Student: How does a small protein grip a surface that mixes an exposed strand edge, greasy side chains and charges that would rather stay in water? That is the problem posed by this site on TsaE, a tRNA threonylcarbamoyladenosine biosynthesis protein from an Actinomycetales bacterium.

The target sequence is MQIKSPEAMQALGKRIGAELKVGDVVALVGPLGAGKTELTKGIAAAFGIEEVTSPTFVIARSYRSNPPLIHMDAYRLLAGANPLFELEDLDLDAEKAITVIEWGGELVEKISNQYLEIQINRDSDIREVSIVGHGSRWQGFSI

The starting minibinder, 65 residues long, is MKIIEDKEKGEVYVEADRARELRDVYRRLYDKYDEKAIIADFGFENGKYVLLFRYMTWEELRKNN

The two are predicted to dock like this:
């Protein structure tokens, strides 16, 4: 599908967010500046959350909200010394939250074998967005 | 481990040598502010694990929607 503005990307995120259930994992894939943050803002807005400005050091953010939300930047997490050890030590209770992971890649497969993959292409001013379901949870999903 | 709280902003800043130390502080703060909405940022900067724990009212969490 084609997304023509940041506002349209947020609207798509809100539509996706409305379909999420506790325990779901969403992986956002695309180059820097593709619109992953705008899509995440939309997902968070479905839960009544406005995204606040984050410090530059952030690799994971946990919200005590309803439903609880975890937002991770896997690019920054993988740049750390022990990414899987750091995730385990933080113990974020992912099974009781909705998780959004930017730069998901191989890390997503280690967290869940059931996830929604959102690919954002940045070849032009218009974003091409592809949504791919992984696992039976997402079988037949479309927006 | 360094811990600084700004009660006017509702913020607790933590620097630690290990991520597990952040988790232990996070759990204590989570229980301490059990009637609040929470946004907790976990990261790594300048060789330290960093937690920025922000607590607010539920209305404040929803205010910007």
């Amino acid at each position: 599908m084609q997304i023509k503005s940041p506002e349209a990307m947020q609207a798509l995120g809100k539509r996706i967010g409305a379909e999420l259930k506790v325990g779901d994992v969403v992986a956002l894939v695309g180059p820097l500046g593709a619109g992953k943050t705008e899509l995440t803002k939309g997902i968070a807005a479905a839960f009544g959350i406005e995204e606040v400005t984050s410090p530059t050091f952030v690799i994971a953010r946990s919200y005590r909200s309803n439903p609880p939300l975890i937002h991770m930047d896997a690019y920054r997490l993988l740049a750390g010394a022990n990414p899987l050890f750091e995730l385990e030590d933080l113990d974020l209770d992912a099974e009781k939250a909705i998780t959004v992971i930017e730069w998901g890649g191989e890390l997503v497969e280690k967290i869940s074998n059931q996830y929604l993959e959102i690919q954002i292409n940045r070849d032009s001013d218009i974003r091409e967005v592809s949504i791919v379901g992984h696992g039976s949870r997402w079988q037949g999903f479309s927006i | 481990m360094k811990i600084i709280e700004d009660k006017e902003k509702g913020e607790v800043y933590v620097e630690a040598d290990r991520a597990r130390e952040l988790r232990d502080v996070y759990r204590r703060l989570y229980d301490k502010y059990d009637e609040k909405a929470i946004i907790a940022d976990f990261g790594f900067e300048n060789g330290k694990y960093v937690l920025l724990f922000r607590y607010m009212t539920w209305e404040e969490l929803r205010k910007n929607n």

Tutor: Every structure and binding effect here is computed, not measured. In the starting model, the binder's third strand pairs with the target's backbone between F57 and R64, while its first helix faces target D89, L90 and D91. Each mutant alters the binder and is compared with the parent sequence, the best design so far.

Student: Take R23A with D41H. R23 forms a salt bridge with target D91, and D41 forms one with target R61. Can this mutant out-bind the parent sequence?

Tutor: No, it is predicted to fall far short. A23 still touches target L90, and H41 target V58 and R61, but both salt bridges vanish, which probably explains the loss.

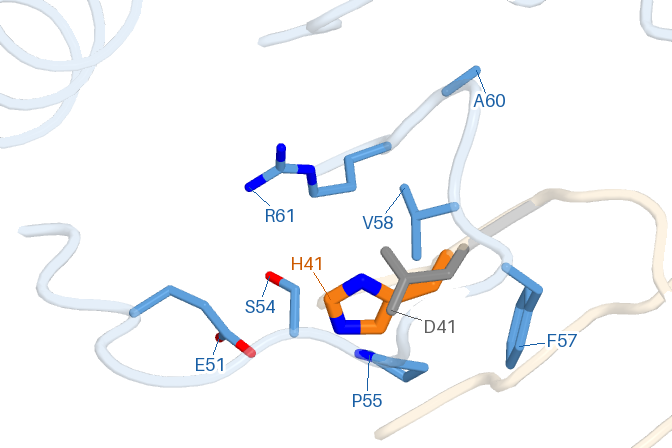
D41H near target F57, V58 and R61, with the old side chain gray, the new one orange and target residues blue. Dashes in these pictures mark polar contacts in a single prediction; a bond that most other predictions lack is treated as absent in the text.

Student: R20 rests on target D89. F42 pairs with the backbone of target I59 and A60 and packs against L90 and L92. Determine whether binding rises after R20E and F42T.

Tutor: No, predicted binding falls steeply, and no reliable bound arrangement emerges. Threonine is probably too small to cover those leucines, and glutamate may repel target D89.

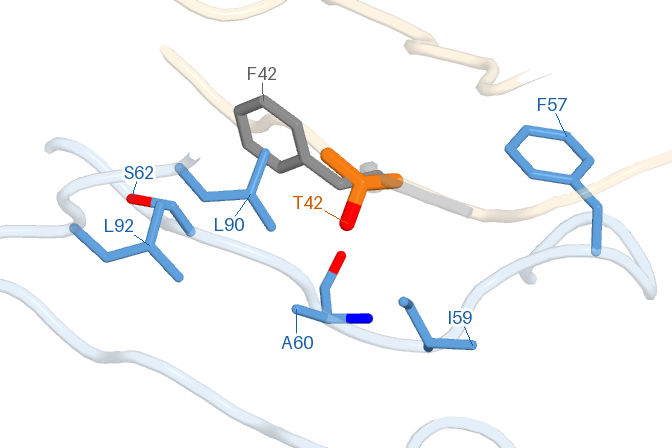
F42T, laid onto the earlier pose, near target I59, L90 and L92.

Student: A37 grazes target R64, and L61 lies against target S65. Do you think A37P with L61N pushes affinity up or down?

Tutor: Down, the prediction says. Neither new residue keeps a steady contact, and binder W58 leaves target R64 and S65. Proline may distort the strand's start, or asparagine may loosen the second helix.

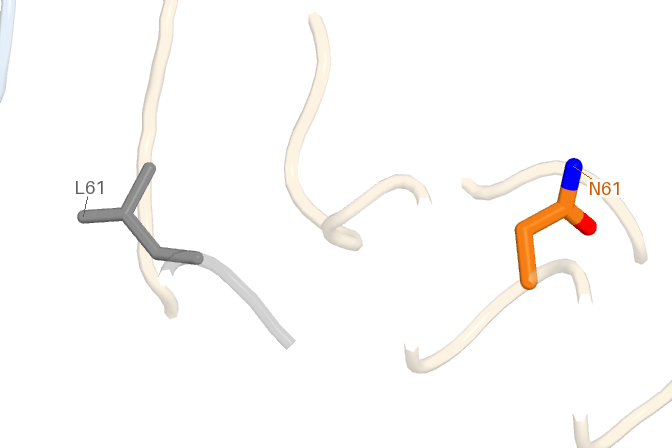
L61N, with the old binder laid onto the new pose and no target residue close enough to draw.

Student: How would R23E with D41L change engagement, given those residues' salt bridges to target D91 and R61?

Tutor: It weakens predicted engagement severely, leaving no trustworthy pose. Presumably glutamate repels target D91, while leucine offers R61 no countercharge.

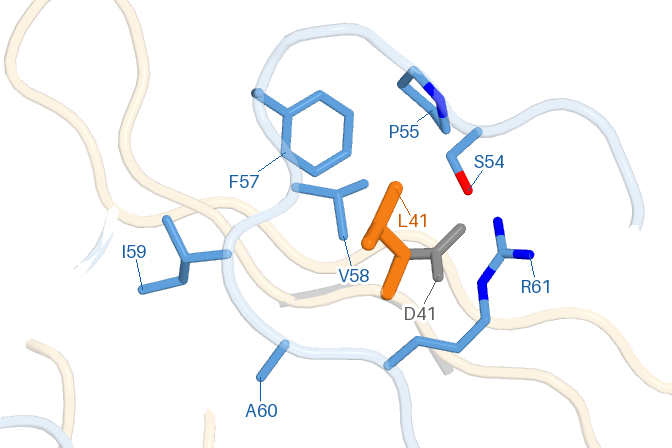
D41L, laid onto the earlier pose, near target F57, V58 and R61.

Student: I39 packs against target V52, R61 and Y63, and E45 against target F57. Can the I39E, E45S mutant beat the parent sequence?

Tutor: No, it falls well short in the model, which cannot place it with confidence. A charge at 39 may be costly against valine and tyrosine, and serine offers target F57 little surface.

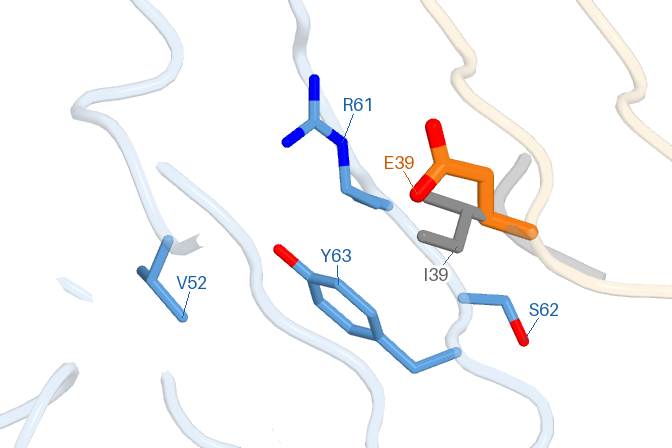
I39E near target V52, R61 and Y63.

Student: Now D41Y with W58D. D41 bridges to target R61, and W58 leans on target R64 and S65. Does binding rise?

Tutor: No, it is predicted to fall. Y41 spreads over target S54, P55, F57, V58 and R61 and hydrogen-bonds to the backbone of T53. But the salt bridge goes, D58 makes no lasting contact, and target R64 loses three backbone partners while gaining binder D34. The extra packing apparently cannot compensate.

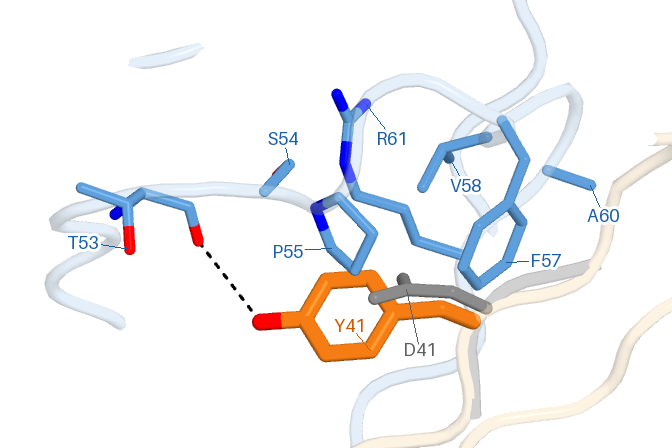
D41Y near target T53, F57, V58 and R61.

Student: Y30 packs on target R64 and hydrogen-bonds to it through the backbone, while L61 touches target S65. Is affinity up or down with Y30Q and L61R?

Tutor: Far down, by prediction, with no dependable pose. Losing the ring may unsettle the pocket for target R64, and a new arginine nearby could repel it.

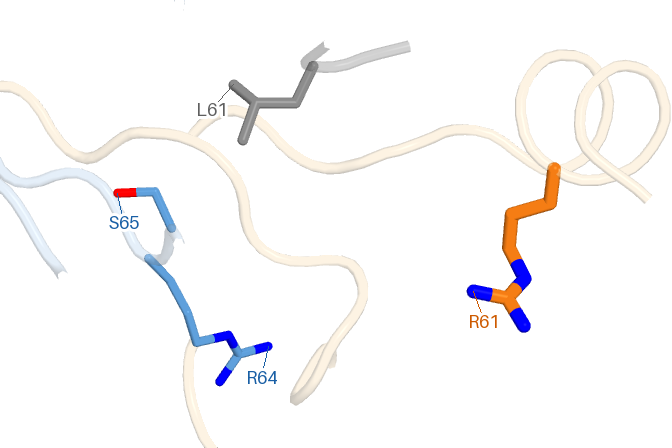
L61R, laid onto the earlier pose, near target R64 and S65.

Student: K36 makes a backbone hydrogen bond to target R64, and V50 touches target F57. What do K36R and V50Y do to engagement?

Tutor: They weaken it greatly in the model, and the pose becomes uncertain. Tyrosine may crowd target F57, though the contacts don't settle the cause.

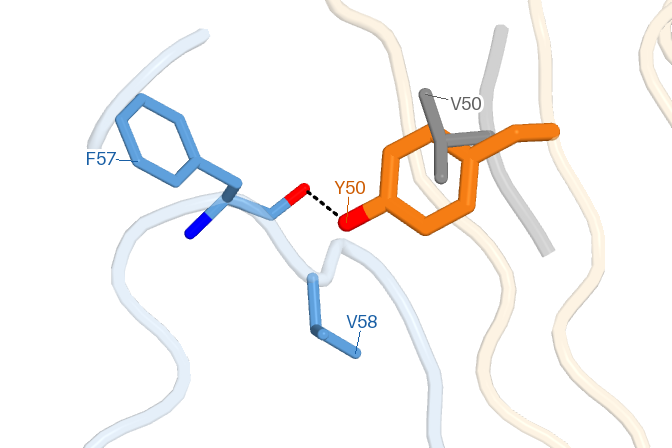
V50Y near target F57 and V58.

Student: R20 rests on target D89, and A40 pairs with the backbone of target S62. Can R20T with A40L out-bind the parent sequence?

Tutor: No, it is expected to fall far behind, lacking any convincing pose. Leucine may be too bulky to let the strands meet.

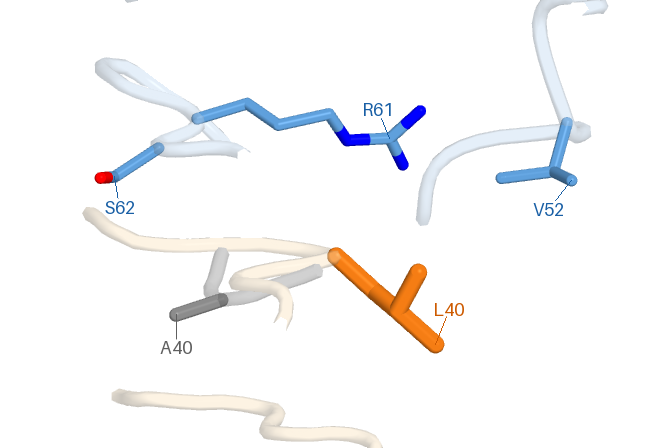
A40L, laid onto the earlier pose, near target R61 and S62.

Student: Determine whether binding rises after R20P and E35D. R20 contacts target D89, and E35 only brushes target R64.

Tutor: No, predicted binding stays about flat. P20 lets go of the target, and D35 still brushes R64. So the arginine at 20 seems dispensable, which points suspicion at F42T and A40L in the earlier pairs.

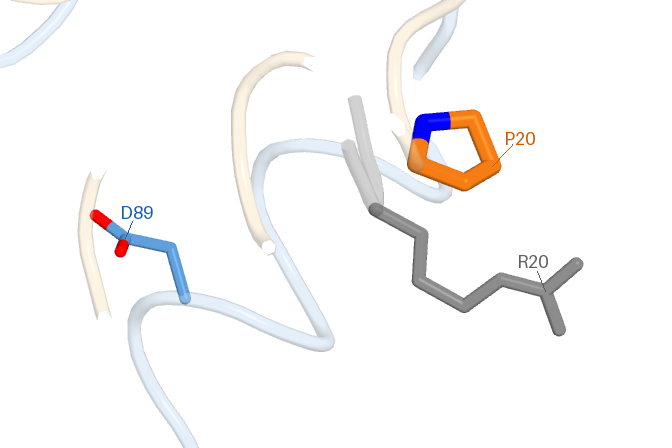
R20P near target D89.

Student: I'd welcome your opinion on R23F with A40P. R23 meets target L90 and D91, and A40 pairs with target S62. Up or down?

Tutor: Sharply down in the prediction, with no credible pose. Proline lacks the amide hydrogen used in strand pairing, and phenylalanine cannot form a salt bridge, so either could be responsible.

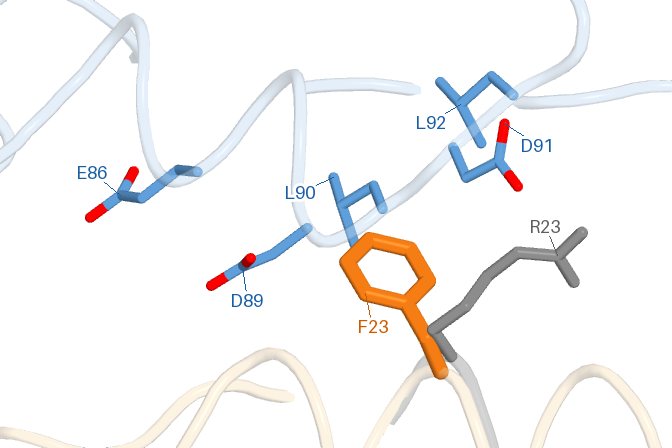
R23F, laid onto the earlier pose, near target L90 and D91.

Student: I38 pairs with and packs on target R64, and I39 covers target V52, R61 and Y63. How would I38L with I39K change engagement?

Tutor: It weakens modelled engagement drastically, and no pose is reliable. Lysine may repel target R61, but both charges tried at 39 accompany large losses, suggesting a need for a nonpolar side chain.

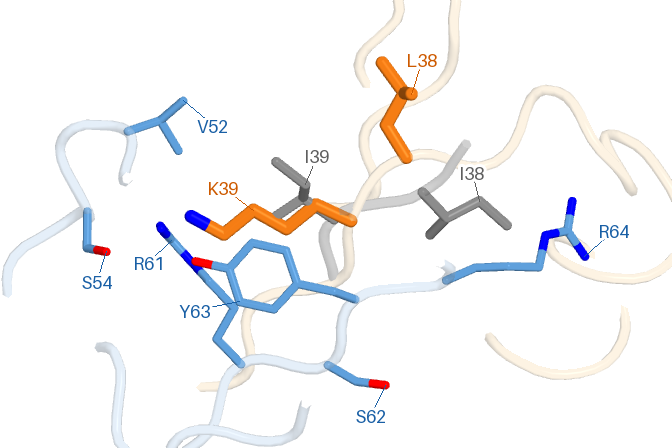
I38L and I39K, laid onto the earlier pose, near target R61, Y63 and R64.

Student: D34 hardly reaches target R64, while Y49 packs on and hydrogen-bonds to target E86. Can the D34E, Y49W mutant out-bind the parent sequence?

Tutor: Yes, it is predicted to, and it becomes the parent sequence. W49 packs against target I59 as well as E86, and E34 gains a backbone hydrogen bond to target R64. Binder A19 also picks up target E86. The larger ring plausibly fills the space better, though the mutations aren't tested separately.

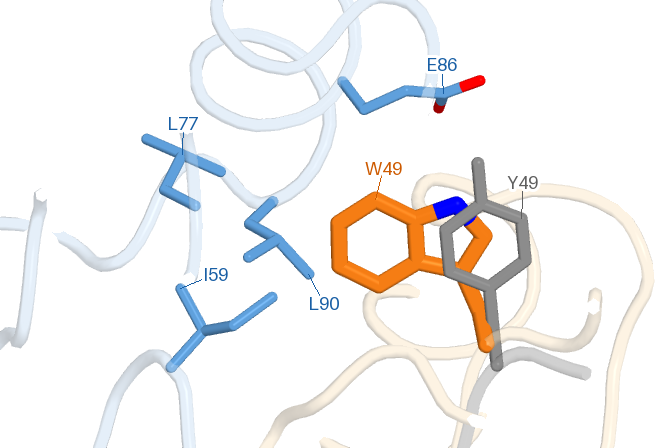
Y49W near target I59, L77, E86 and L90.

Student: In this parent sequence, R18 forms a salt bridge with target E86, and I38 still holds target R64. Does binding rise after R18K and I38P?

Tutor: No, it falls in the model. P38 keeps its contacts with target R64, but binder Y33 loses its bond there. K18 has no steady partner, and binder A19 shifts from target E86 to D89. A looser hold on E86 and R64 is the likely cost.

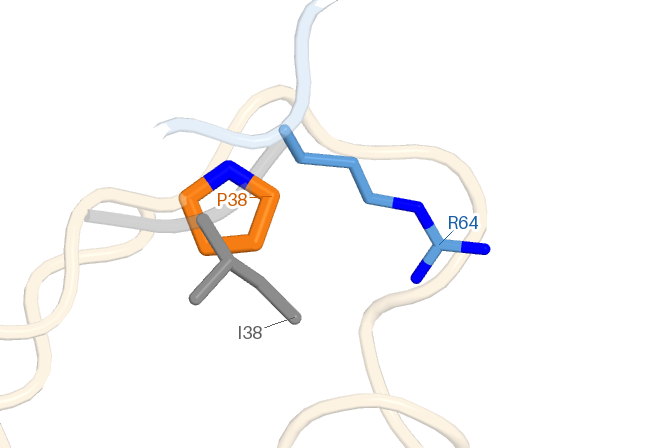
I38P near target R64.

Student: K36 bonds to target R64 through the backbone, and F44 now only skims target F57, I59 and A81. Do K36L and F44L push affinity up or down?

Tutor: Up, according to the prediction, and both are carried forward. L36 keeps the backbone bond, which needs no lysine charge. L44 pairs with the backbone of target F57, packs on I59 and makes a backbone hydrogen bond to R76. The smaller side chain may let the strand settle closer.

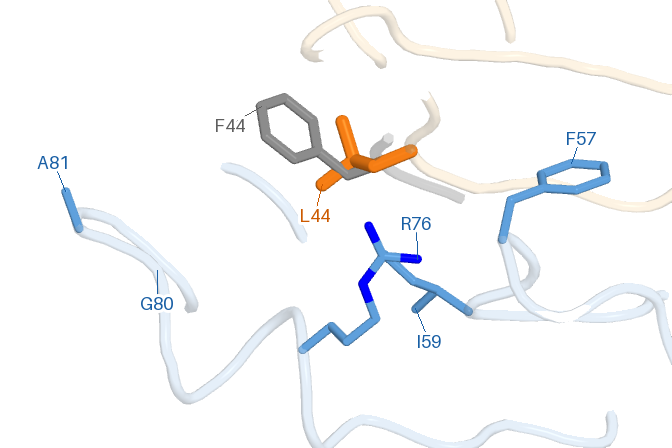
F44L near target F57, I59 and R76.

Student: Y33 has a backbone bond to target R64, and A40 to target S62. How would Y33F with A40S change engagement?

Tutor: It weakens predicted engagement greatly, with no secure pose. The contacts don't explain this, since both backbones could still bond. Every replacement for A40 accompanies a large loss, perhaps because the spot is both tight and nonpolar.

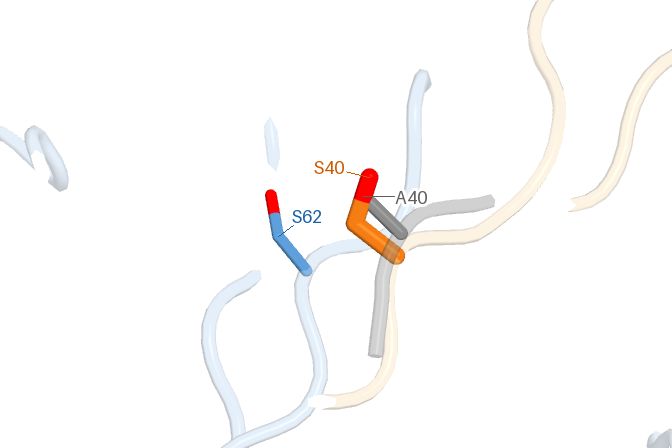
A40S near target S62.

Student: A19 sits against target D89 and L90. R54 forms a salt bridge with target E51 but lies near the like-charged target R61. Can A19R with R54Y outdo the parent sequence?

Tutor: No, it is computed to fall far short. R19 gains salt bridges to target E86 and D89, but Y54 gives up E51 and merely grazes T53. Binder L44 loses target I59 and R76, and binder Y26 loses target S62. The new charge pairs may come at the expense of fit elsewhere.

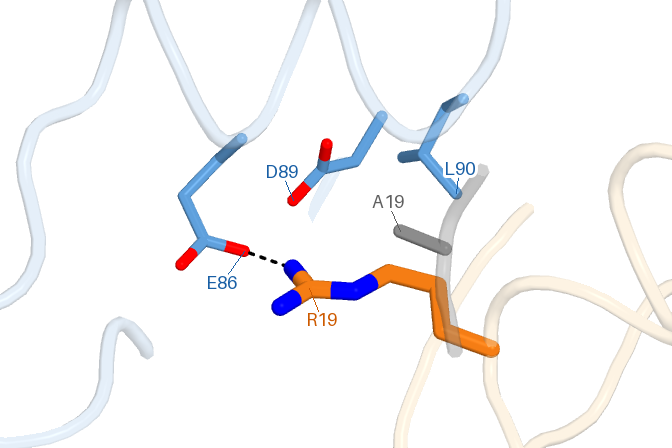
A19R near target E86, D89 and L90.

Student: L22 has no steady target contact, and W58 leans on target R64 and S65. Determine whether binding rises after L22V and W58Y.

Tutor: No, the prediction stays roughly level, so the parent sequence stands. V22 remains out of contact, and Y58 trades packing for a hydrogen bond to the backbone of target R64, apparently an even exchange.

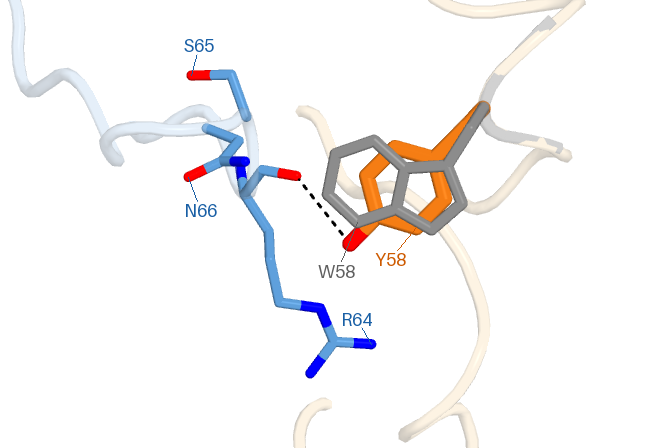
W58Y near target R64 and S65.

Student: E45 packs on target F57, and L61 on target S65. Would E45M with L61F move affinity up or down?

Tutor: Up, in the model, and both are kept. M45 stays on target F57, while F61 now packs against target I49 and Y63. Each probably gives a nonpolar patch a better partner, though their shares are unknown.

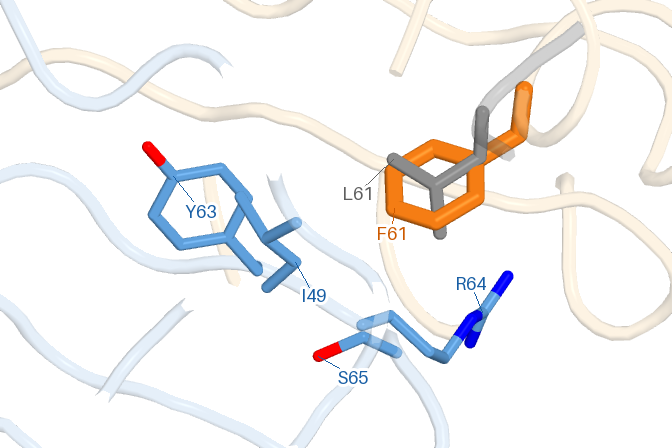
L61F near target I49 and Y63.

Student: Which design is best overall?

Tutor: That last mutant, carrying D34E, K36L, F44L, E45M, Y49W and L61F. It is predicted to bind far better than the start, with a confidently modelled interface.

Its sequence is MKIIEDKEKGEVYVEADRARELRDVYRRLYDKYEELAIIADFGLMNGKWVLLFRYMTWEEFRKNN

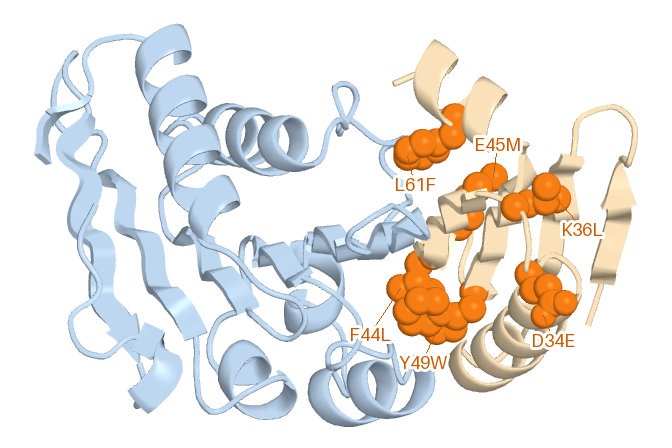
The final complex, with the target pale blue, the binder pale orange and side chains that differ from the start as orange spheres.

Student: So what does this target want from a binder?

Tutor: With the caution that mutations always come in pairs, the predictions favor an intact strand, binder 38 to 44, paired along target F57 to R64. That strand suits alanine at 40, nonpolar I39 against target Y63, and aromatic F42 against target L90 and L92. Complementary charges flank it: binder R23 and R27 for target D91, and binder D41 for target R61. Target R64 is held by the binder's backbone at 30, 33, 36 and 38.

Around the edges, the predictions favor hydrophobic side chains of fitting size: L44 and W49 at target I59, M45 at target F57, and F61 at target I49 and Y63. Binder 20 can tolerate proline, and 58 either tryptophan or tyrosine. They disfavor removing the salt bridges at 23 and 41, charging 39, replacing A40, shrinking F42, putting a polar residue at 61, or adding charge pairs at the cost of existing packing.